# Fitting a nanobody to an acidic helical surface

An acidic surface poses a chemical problem: its carboxylates are comfortable in water, so a binder that covers them must offer new polar partners while also fitting the hydrophobic groups nearby. Here a nanobody meets such a surface, a mostly helical site on a polymerase beta nucleotidyltransferase domain-containing protein from Hyphomicrobiales. The structures and effects on binding are all computed, so they are plausible estimates rather than measurements.

Target sequence: MQALFETEERRFADILAAVKECASLFGDKVVAAWIFGSVARGEDNATSDLDVALIADAPDIETIQNESIDFLTAKGEELSFSPSISTLSIADLKRLRQSDDPLWQAFLNEGLVVFGLRPESITM

Starting nanobody: QLQLVESGGGLVQAGGSLRLSCTASGSTGTMGWFRQGPGKEREFVAVILRFAGKTYYVDSVKGRFTISRDNAKNTLYLQMNSLKSEDTAVYYCAARASPSSRYYYWGKGTRVTVSS

A model of the two together, with the target as the first chain:
Amino acid sequence: MQALFETEERRFADILAAVKECASLFGDKVVAAWIFGSVARGEDNATSDLDVALIADAPDIETIQNESIDFLTAKGEELSFSPSISTLSIADLKRLRQSDDPLWQAFLNEGLVVFGLRPESITM
Amino acid sequence: QLQLVESGGGLVQAGGSLRLSCTASGSTGTMGWFRQGPGKEREFVAVILRFAGKTYYVDSVKGRFTISRDNAKNTLYLQMNSLKSEDTAVYYCAARASPSSRYYYWGKGTRVTVSS
Repeated sequence: MQALFETEERRFADILAAVKECASLFGDKVVAAWIFGSVARGEDNATSDLDVALIADAPDIETIQNESIDFLTAKGEELSFSPSISTLSIADLKRLRQSDDPLWQAFLNEGLVVFGLRPESITM
Repeated sequence: QLQLVESGGGLVQAGGSLRLSCTASGSTGTMGWFRQGPGKEREFVAVILRFAGKTYYVDSVKGRFTISRDNAKNTLYLQMNSLKSEDTAVYYCAARASPSSRYYYWGKGTRVTVSS
């Protein structure tokens, strides 16, 4: 996953658990959560955001986005990370795949699945 | 425009309890408490989500403070037990104007002083 010392490995595990907990707040409305970007690639630095994608099967996208930001910002105070959250509908994800959007490529190629389905499974 | 009014602050001896309230002028999304101690930056204390209903606390207050809300009264509470001198601060209420609102609004604060 990443080449970190034992203490960073423990902190990273706690970060993954926080993202998983965040996804579970919404019952079956969130069907997947992925970490992507520089953290997923092992290329992060002190100023890197934690890039999180939440995939929702619900009309409440803006509310899910806001409450995920609120939850993970609080966790970031404890675990020293700054969340950057993208909440997408399944339809949004399918549109990204159809256009071969760079974001779709990031999910597919480097996405760390923290909760739920893989990108290709959702868009089948 | 959302308005937030805090109350319930005061002087209390260490080991004592206080209950803070924050009344919003309308319904809100997420609500939370922050505090600023003398010579310190404002810090997160506790948050309660509107839709998910989840609460989260900074480690230093876990087990001692309880956040809650009454949506019918548009009121947020902070029950503060086993108070310590380190809890001395101005406590601020913060809230989103709706579950979908991007911005937080802030109250003017209520002072809590914990004497040893």

Numbering runs sequentially along each chain, with no antibody scheme. The site includes the target's acidic E67, D70 and E78, polar N66, and hydrophobic L25, F26, F71 and A74. Each variant makes one mutation in the nanobody and is compared with the baseline, the best design so far.

## 1. R96→G

Binder R96 forms a salt bridge with target D70 and lies against target N66, to which it also hydrogen-bonds. With glycine here, the nanobody is expected to be a much weaker binder. No reliable pose emerges, probably because all those side-chain interactions vanish together.

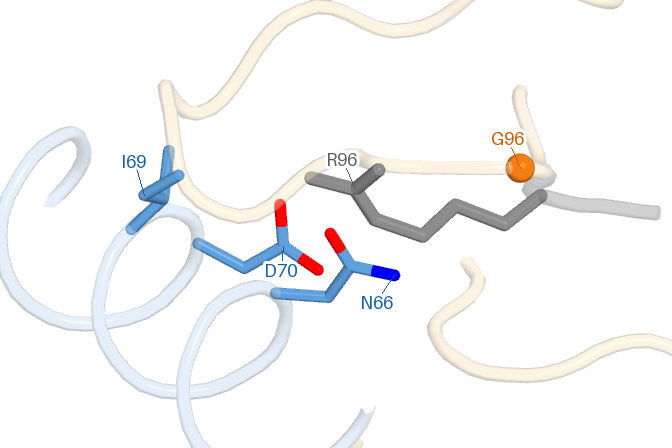
R96→G laid onto the baseline pose, with the old residue in gray, the new one in orange and target N66, I69 and D70 in blue. These views use one predicted model apiece and draw its polar contacts as dashes; the text follows the consensus of the predictions, so the two can differ.

## 2. V47→I

Binder V47 has no consistent contact with the target. The modelled interface improves with isoleucine, and this variant becomes the baseline. I47 reaches target D70, while binder A52 gains contact with target L25, and binder V58 and D59 engage target E78. The extra carbon plausibly fills a small gap.

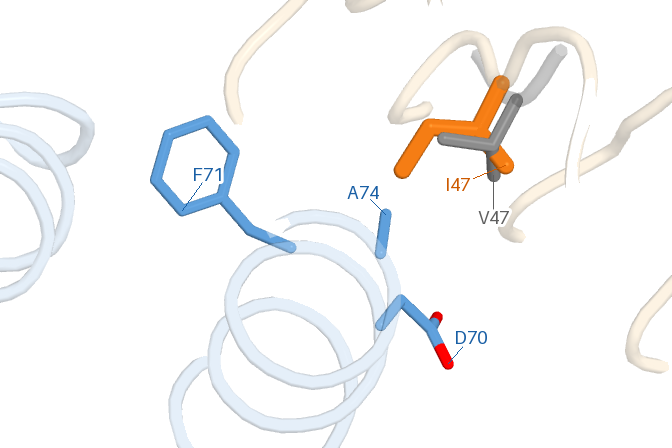
V47→I beside target D70, F71 and A74.

## 3. S100→N

Binder S100 hydrogen-bonds to target N66 through its backbone. Asparagine leaves predicted binding about the same, so serine stays. The backbone bond persists, N100 touches target E62, and binder K54 gains a salt bridge to target E21. Added contacts evidently need not bring a net gain.

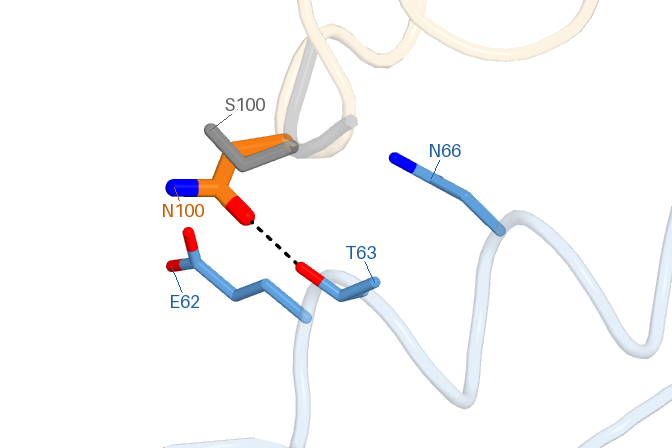
S100→N with target E62, T63 and N66.

## 4. T30→K

Binder T30 sits against target D70 and hydrogen-bonds to it. With lysine, the modelled interface deteriorates sharply, and the nanobody cannot be placed with confidence. Although the charge complements D70, the side chain is probably too long for this spot.

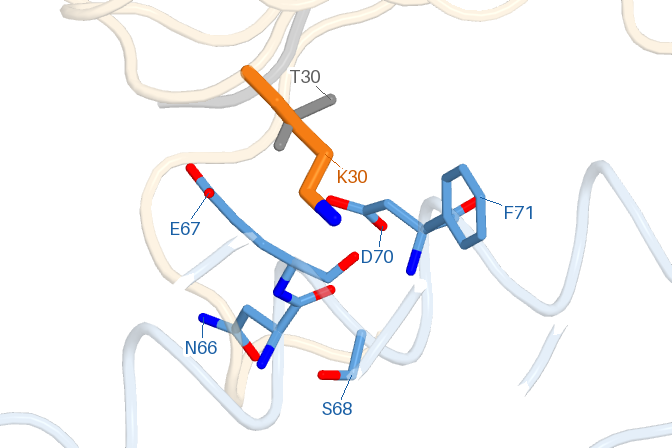
T30→K laid onto the baseline pose, near target N66, E67, D70 and F71.

## 5. R96→K

This mutation keeps the positive charge where binder R96 pairs with target D70 and hydrogen-bonds to both the side chain and backbone of target N66. The variant is expected to be a far weaker binder, and it has no dependable pose. Lysine's single amine presumably cannot reproduce the bonds of arginine's broad, flat guanidinium group.

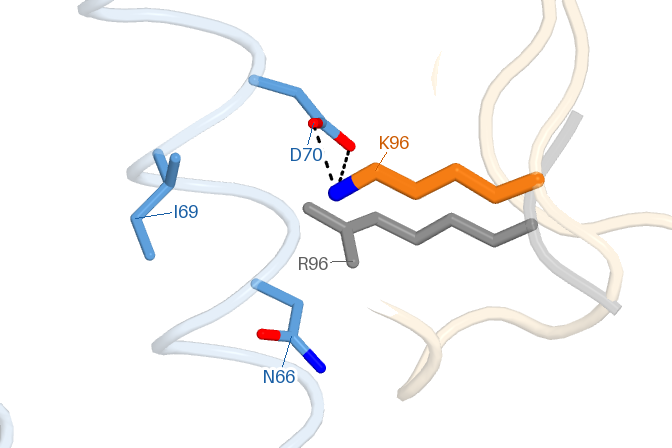
R96→K with target N66, I69 and D70.

## 6. S100→G

Glycine removes the side chain of binder S100, whose contact is a backbone bond to target N66. The modelled interface deteriorates greatly. That bond survives and binder K54 pairs with target E21, but binder F44, V58 and D59 lose contacts with target E77 and E78. Glycine may loosen the loop enough to shift the whole nanobody.

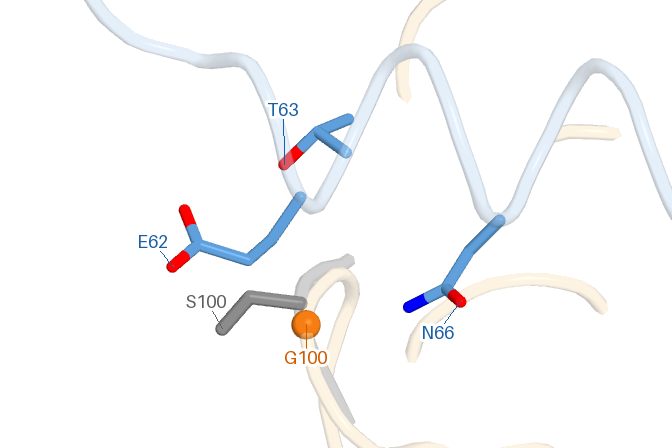
S100→G near target E62, T63 and N66.

## 7. Y104→K

Binder Y104 rests on target D70 and hydrogen-bonds to it. Lysine is expected to make a much weaker binder, with no settled position on the target. A flexible cation apparently cannot replace the ring and its well-placed hydroxyl.

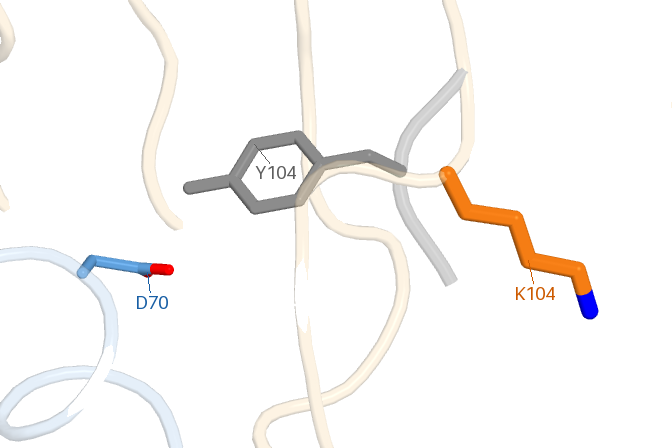
Y104→K laid onto the baseline pose, beside target D70.

## 8. T30→Y

Tyrosine retains a hydroxyl where binder T30 touches and hydrogen-bonds to target D70. The modelled interface deteriorates severely, leaving no trustworthy pose. As with lysine, size is the likely problem, since the ring carries its hydroxyl much farther from the backbone.

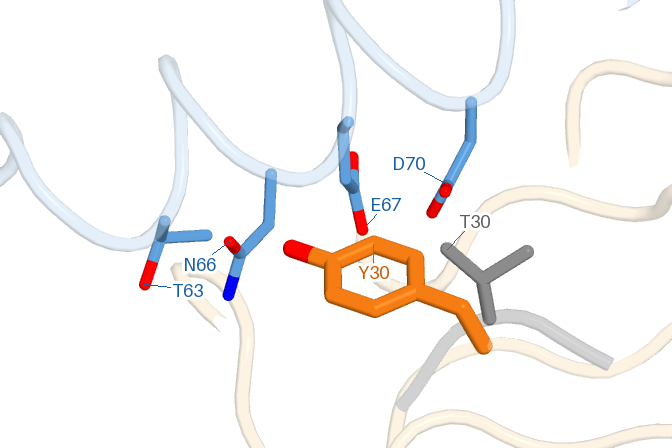
T30→Y laid onto the baseline pose, with target T63, N66, E67 and D70.

## 9. R96→H

Histidine replaces the binder arginine that links target N66 and D70. The expected result is a far weaker binder. H96 touches and hydrogen-bonds to D70, but loses the salt bridge and the N66 contacts. Binder S101 also releases N66, and binder Y104 no longer rests on D70. Taken together, the mutations here suggest that arginine's reach, charge and multiple donors work in combination.

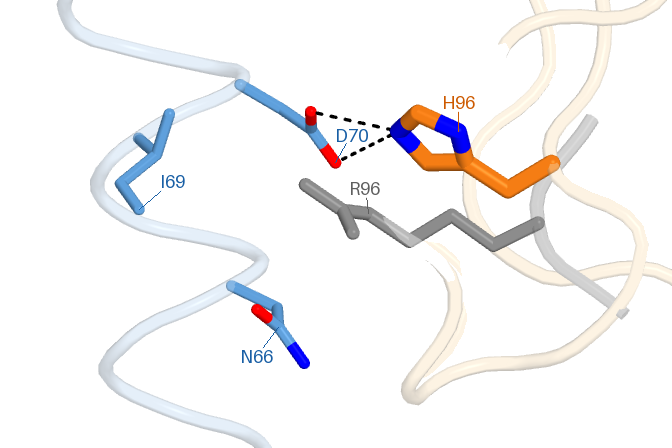
R96→H beside target N66, I69 and D70.

## 10. F51→Y

Binder F51 lies against target F26, K29 and T63, with its backbone bonded to target E67. The modelled interface is about as good with tyrosine, and the baseline keeps phenylalanine. Y51 preserves those contacts and adds hydrogen bonds to target K29 and D60, while binder A52 loses target L25. The new bonds may only repay the cost of taking the hydroxyl out of water.

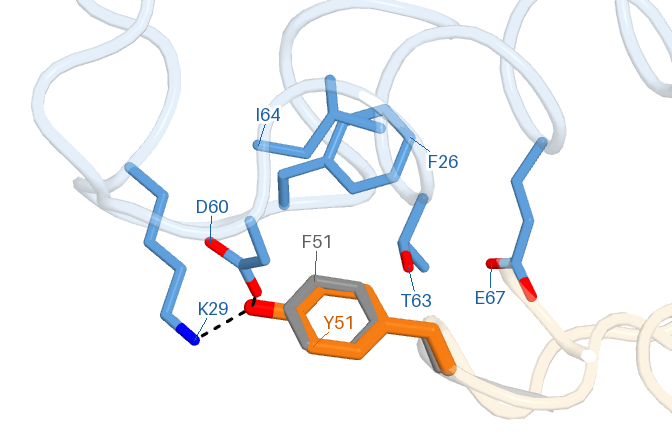
F51→Y among target F26, K29, D60, T63 and E67.

## 11. F51→D

Aspartate replaces the binder ring that contacts target F26, K29 and T63. This variant is expected to be a much weaker binder. The ring's packing and the backbone bond to target E67 disappear, and D51 sits near E67's like charge. Contacts with target L25 and E78 are also lost, though binder K54 pairs with target E21. Lost packing and repulsion probably both contribute.

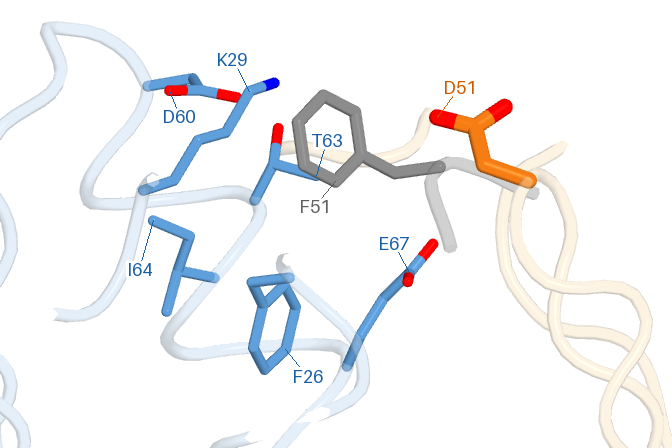
F51→D with target F26, K29, T63 and E67.

## 12. A52→Y

Binder A52 nestles against target L25 and F26, and its backbone bonds to target E67. Tyrosine makes the modelled interface deteriorate substantially. Y52 still touches both hydrophobic residues, but its backbone bond is gone, as are contacts from binder F51, F44 and Y56 to target T63, E77 and E78, respectively. The bulky ring probably pushes the loop out of position.

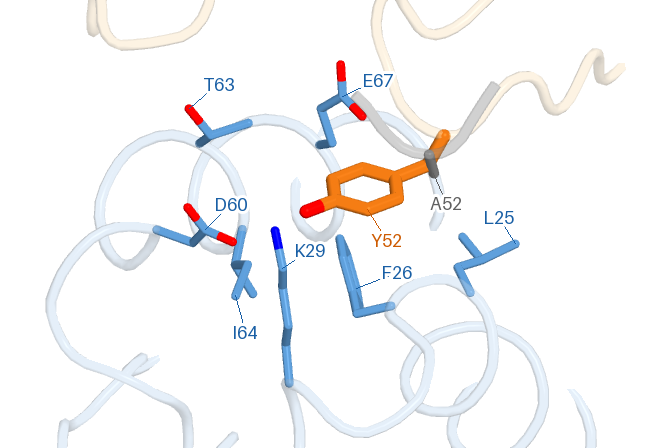
A52→Y near target L25, F26, T63 and E67.

## 13. I47→K

Binder I47 leans on target D70, and lysine puts an opposite charge there. A far weaker binder is expected, and the prediction finds no convincing pose. Lysine may become buried without the geometry needed for a compensating salt bridge.

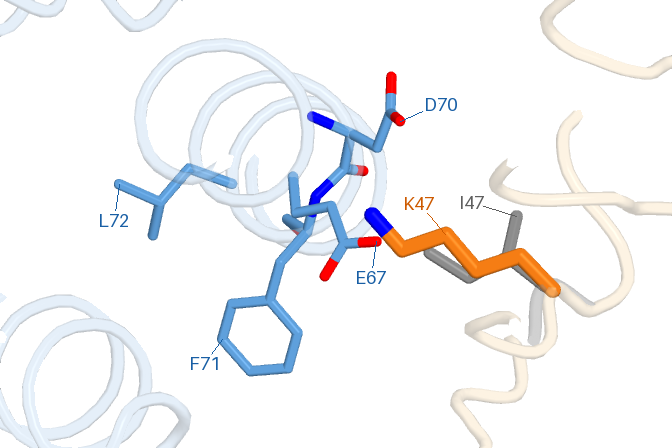
I47→K laid onto the baseline pose, with target E67, D70 and F71.

## 14. Y56→L

Binder Y56 covers target F71, A74 and K75 and hydrogen-bonds to target E78. The leucine variant is expected to be a stronger binder and becomes the baseline, retaining I47. L56 keeps the packing without the hydrogen bond. Binder K54 gains a salt bridge to target E21 and contact with F71, while binder F44, V58 and D59 give up contacts with target E77 and E78. Leucine may fit this largely nonpolar patch better, although the contacts alone do not show why the trade pays.

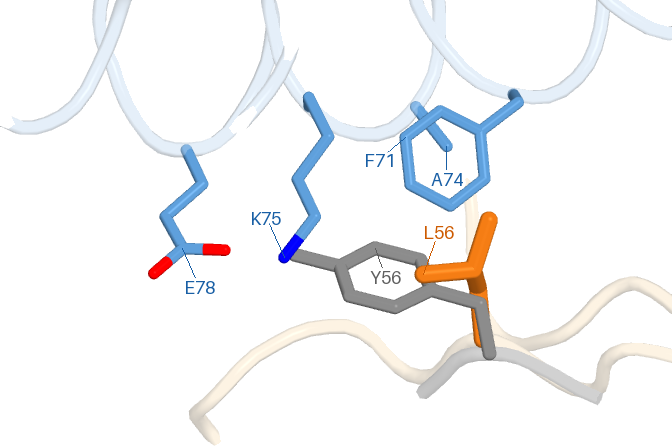
Y56→L against target F71, A74, K75 and E78.

## 15. S100→F

Phenylalanine adds a large ring to binder position 100, where the serine backbone bonds to target N66. The modelled interface deteriorates. The bond remains, so the contacts offer no explanation. A hydrophobic ring with nothing to lie against may suit this loop less than serine or asparagine.

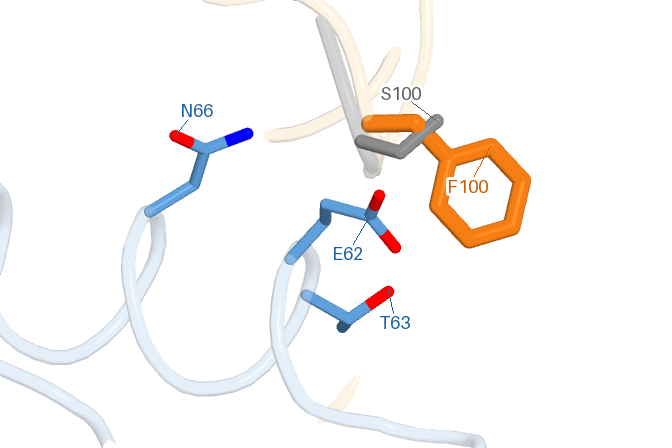
S100→F beside target E62, T63 and N66.

## 16. L49→K

Binder L49 presses against target E67. Lysine here is expected to give a much weaker binder, and its placement on the target is uncertain. Leucine may help seat the neighbouring binder residues whose backbones grip E67, a role that a flexible, charged chain would fill poorly.

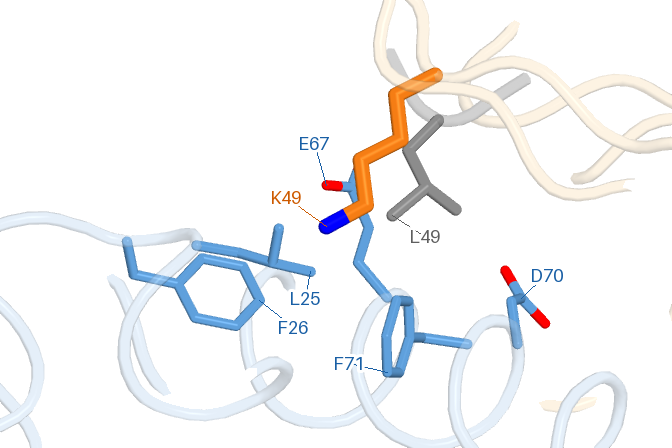
L49→K laid onto the baseline pose, among target L25, F26, E67, D70 and F71.

## 17. T30→N

Asparagine offers an amide where binder T30 contacts and hydrogen-bonds to target D70. The variant is expected to be a weaker binder. N30 keeps both interactions and adds a bond to target E67, but binder L49 loses E67 and binder P99 loses target T63. Even a modest increase in size seems to disturb nearby packing.

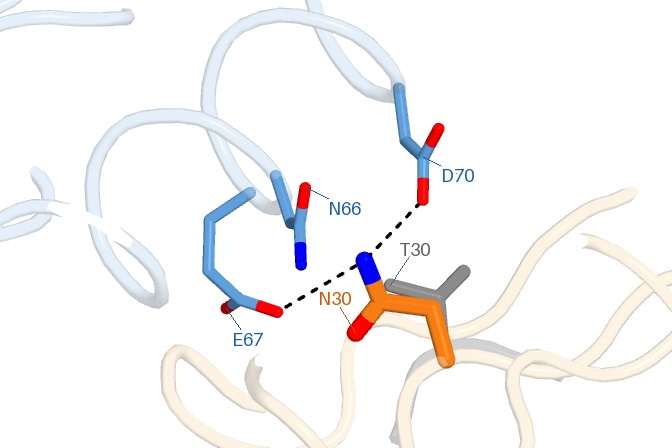
T30→N with target N66, E67 and D70.

## 18. I47→N

A polar side chain of similar length replaces binder I47 where it touches target D70. The modelled interface deteriorates markedly, and no reliable pose remains. Alongside valine and lysine, this suggests that the position needs hydrophobic bulk despite its acidic neighbour.

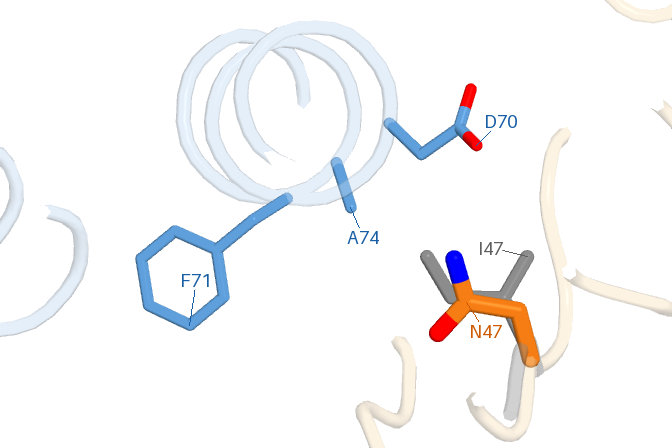
I47→N laid onto the baseline pose, near target D70, F71 and A74.

## What this target wants from a binder

The best design carries V47→I and Y56→L. Its interface is predicted with confidence, and it is expected to be a much stronger binder than the starting nanobody.

Final sequence: QLQLVESGGGLVQAGGSLRLSCTASGSTGTMGWFRQGPGKEREFVAIILRFAGKTLYVDSVKGRFTISRDNAKNTLYLQMNSLKSEDTAVYYCAARASPSSRYYYWGKGTRVTVSS

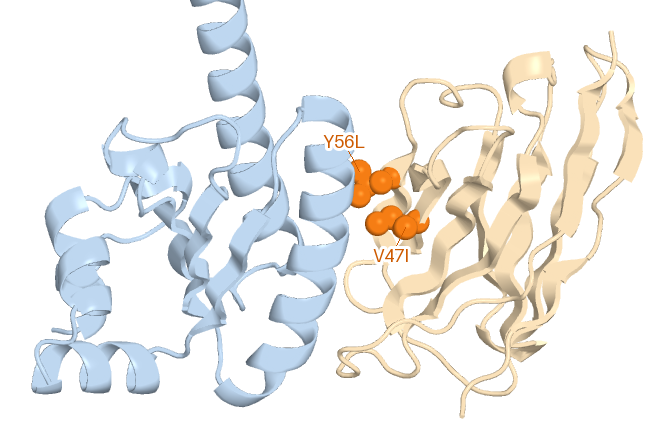
The final complex, with the target in pale blue, the binder in pale orange and the side chains changed by V47→I and Y56→L as orange spheres.

The predictions favor a precise polar network around target N66 and D70: arginine at binder position 96, a compact threonine at 30 and tyrosine at 104. The binder's backbone supplies further hydrogen bonds, from residues 50–52 to target E67 and from 99–101 to target N66. Those loops fare best with an aromatic ring at 51, a small residue at 52 and a small polar one at 100.

Around this network, the predictions favor aliphatic packing, with binder I47 against target D70, binder L49 against target E67, and binder L56 over target F71, A74 and K75. They disfavor extra bulk at binder positions 30 and 52, glycine or phenylalanine at 100, an acid at 51 and polar groups at 47. Charge alone is a poor guide on this acidic surface: lysine at 30, 47, 49, 96 or 104 is expected in every case to weaken binding greatly.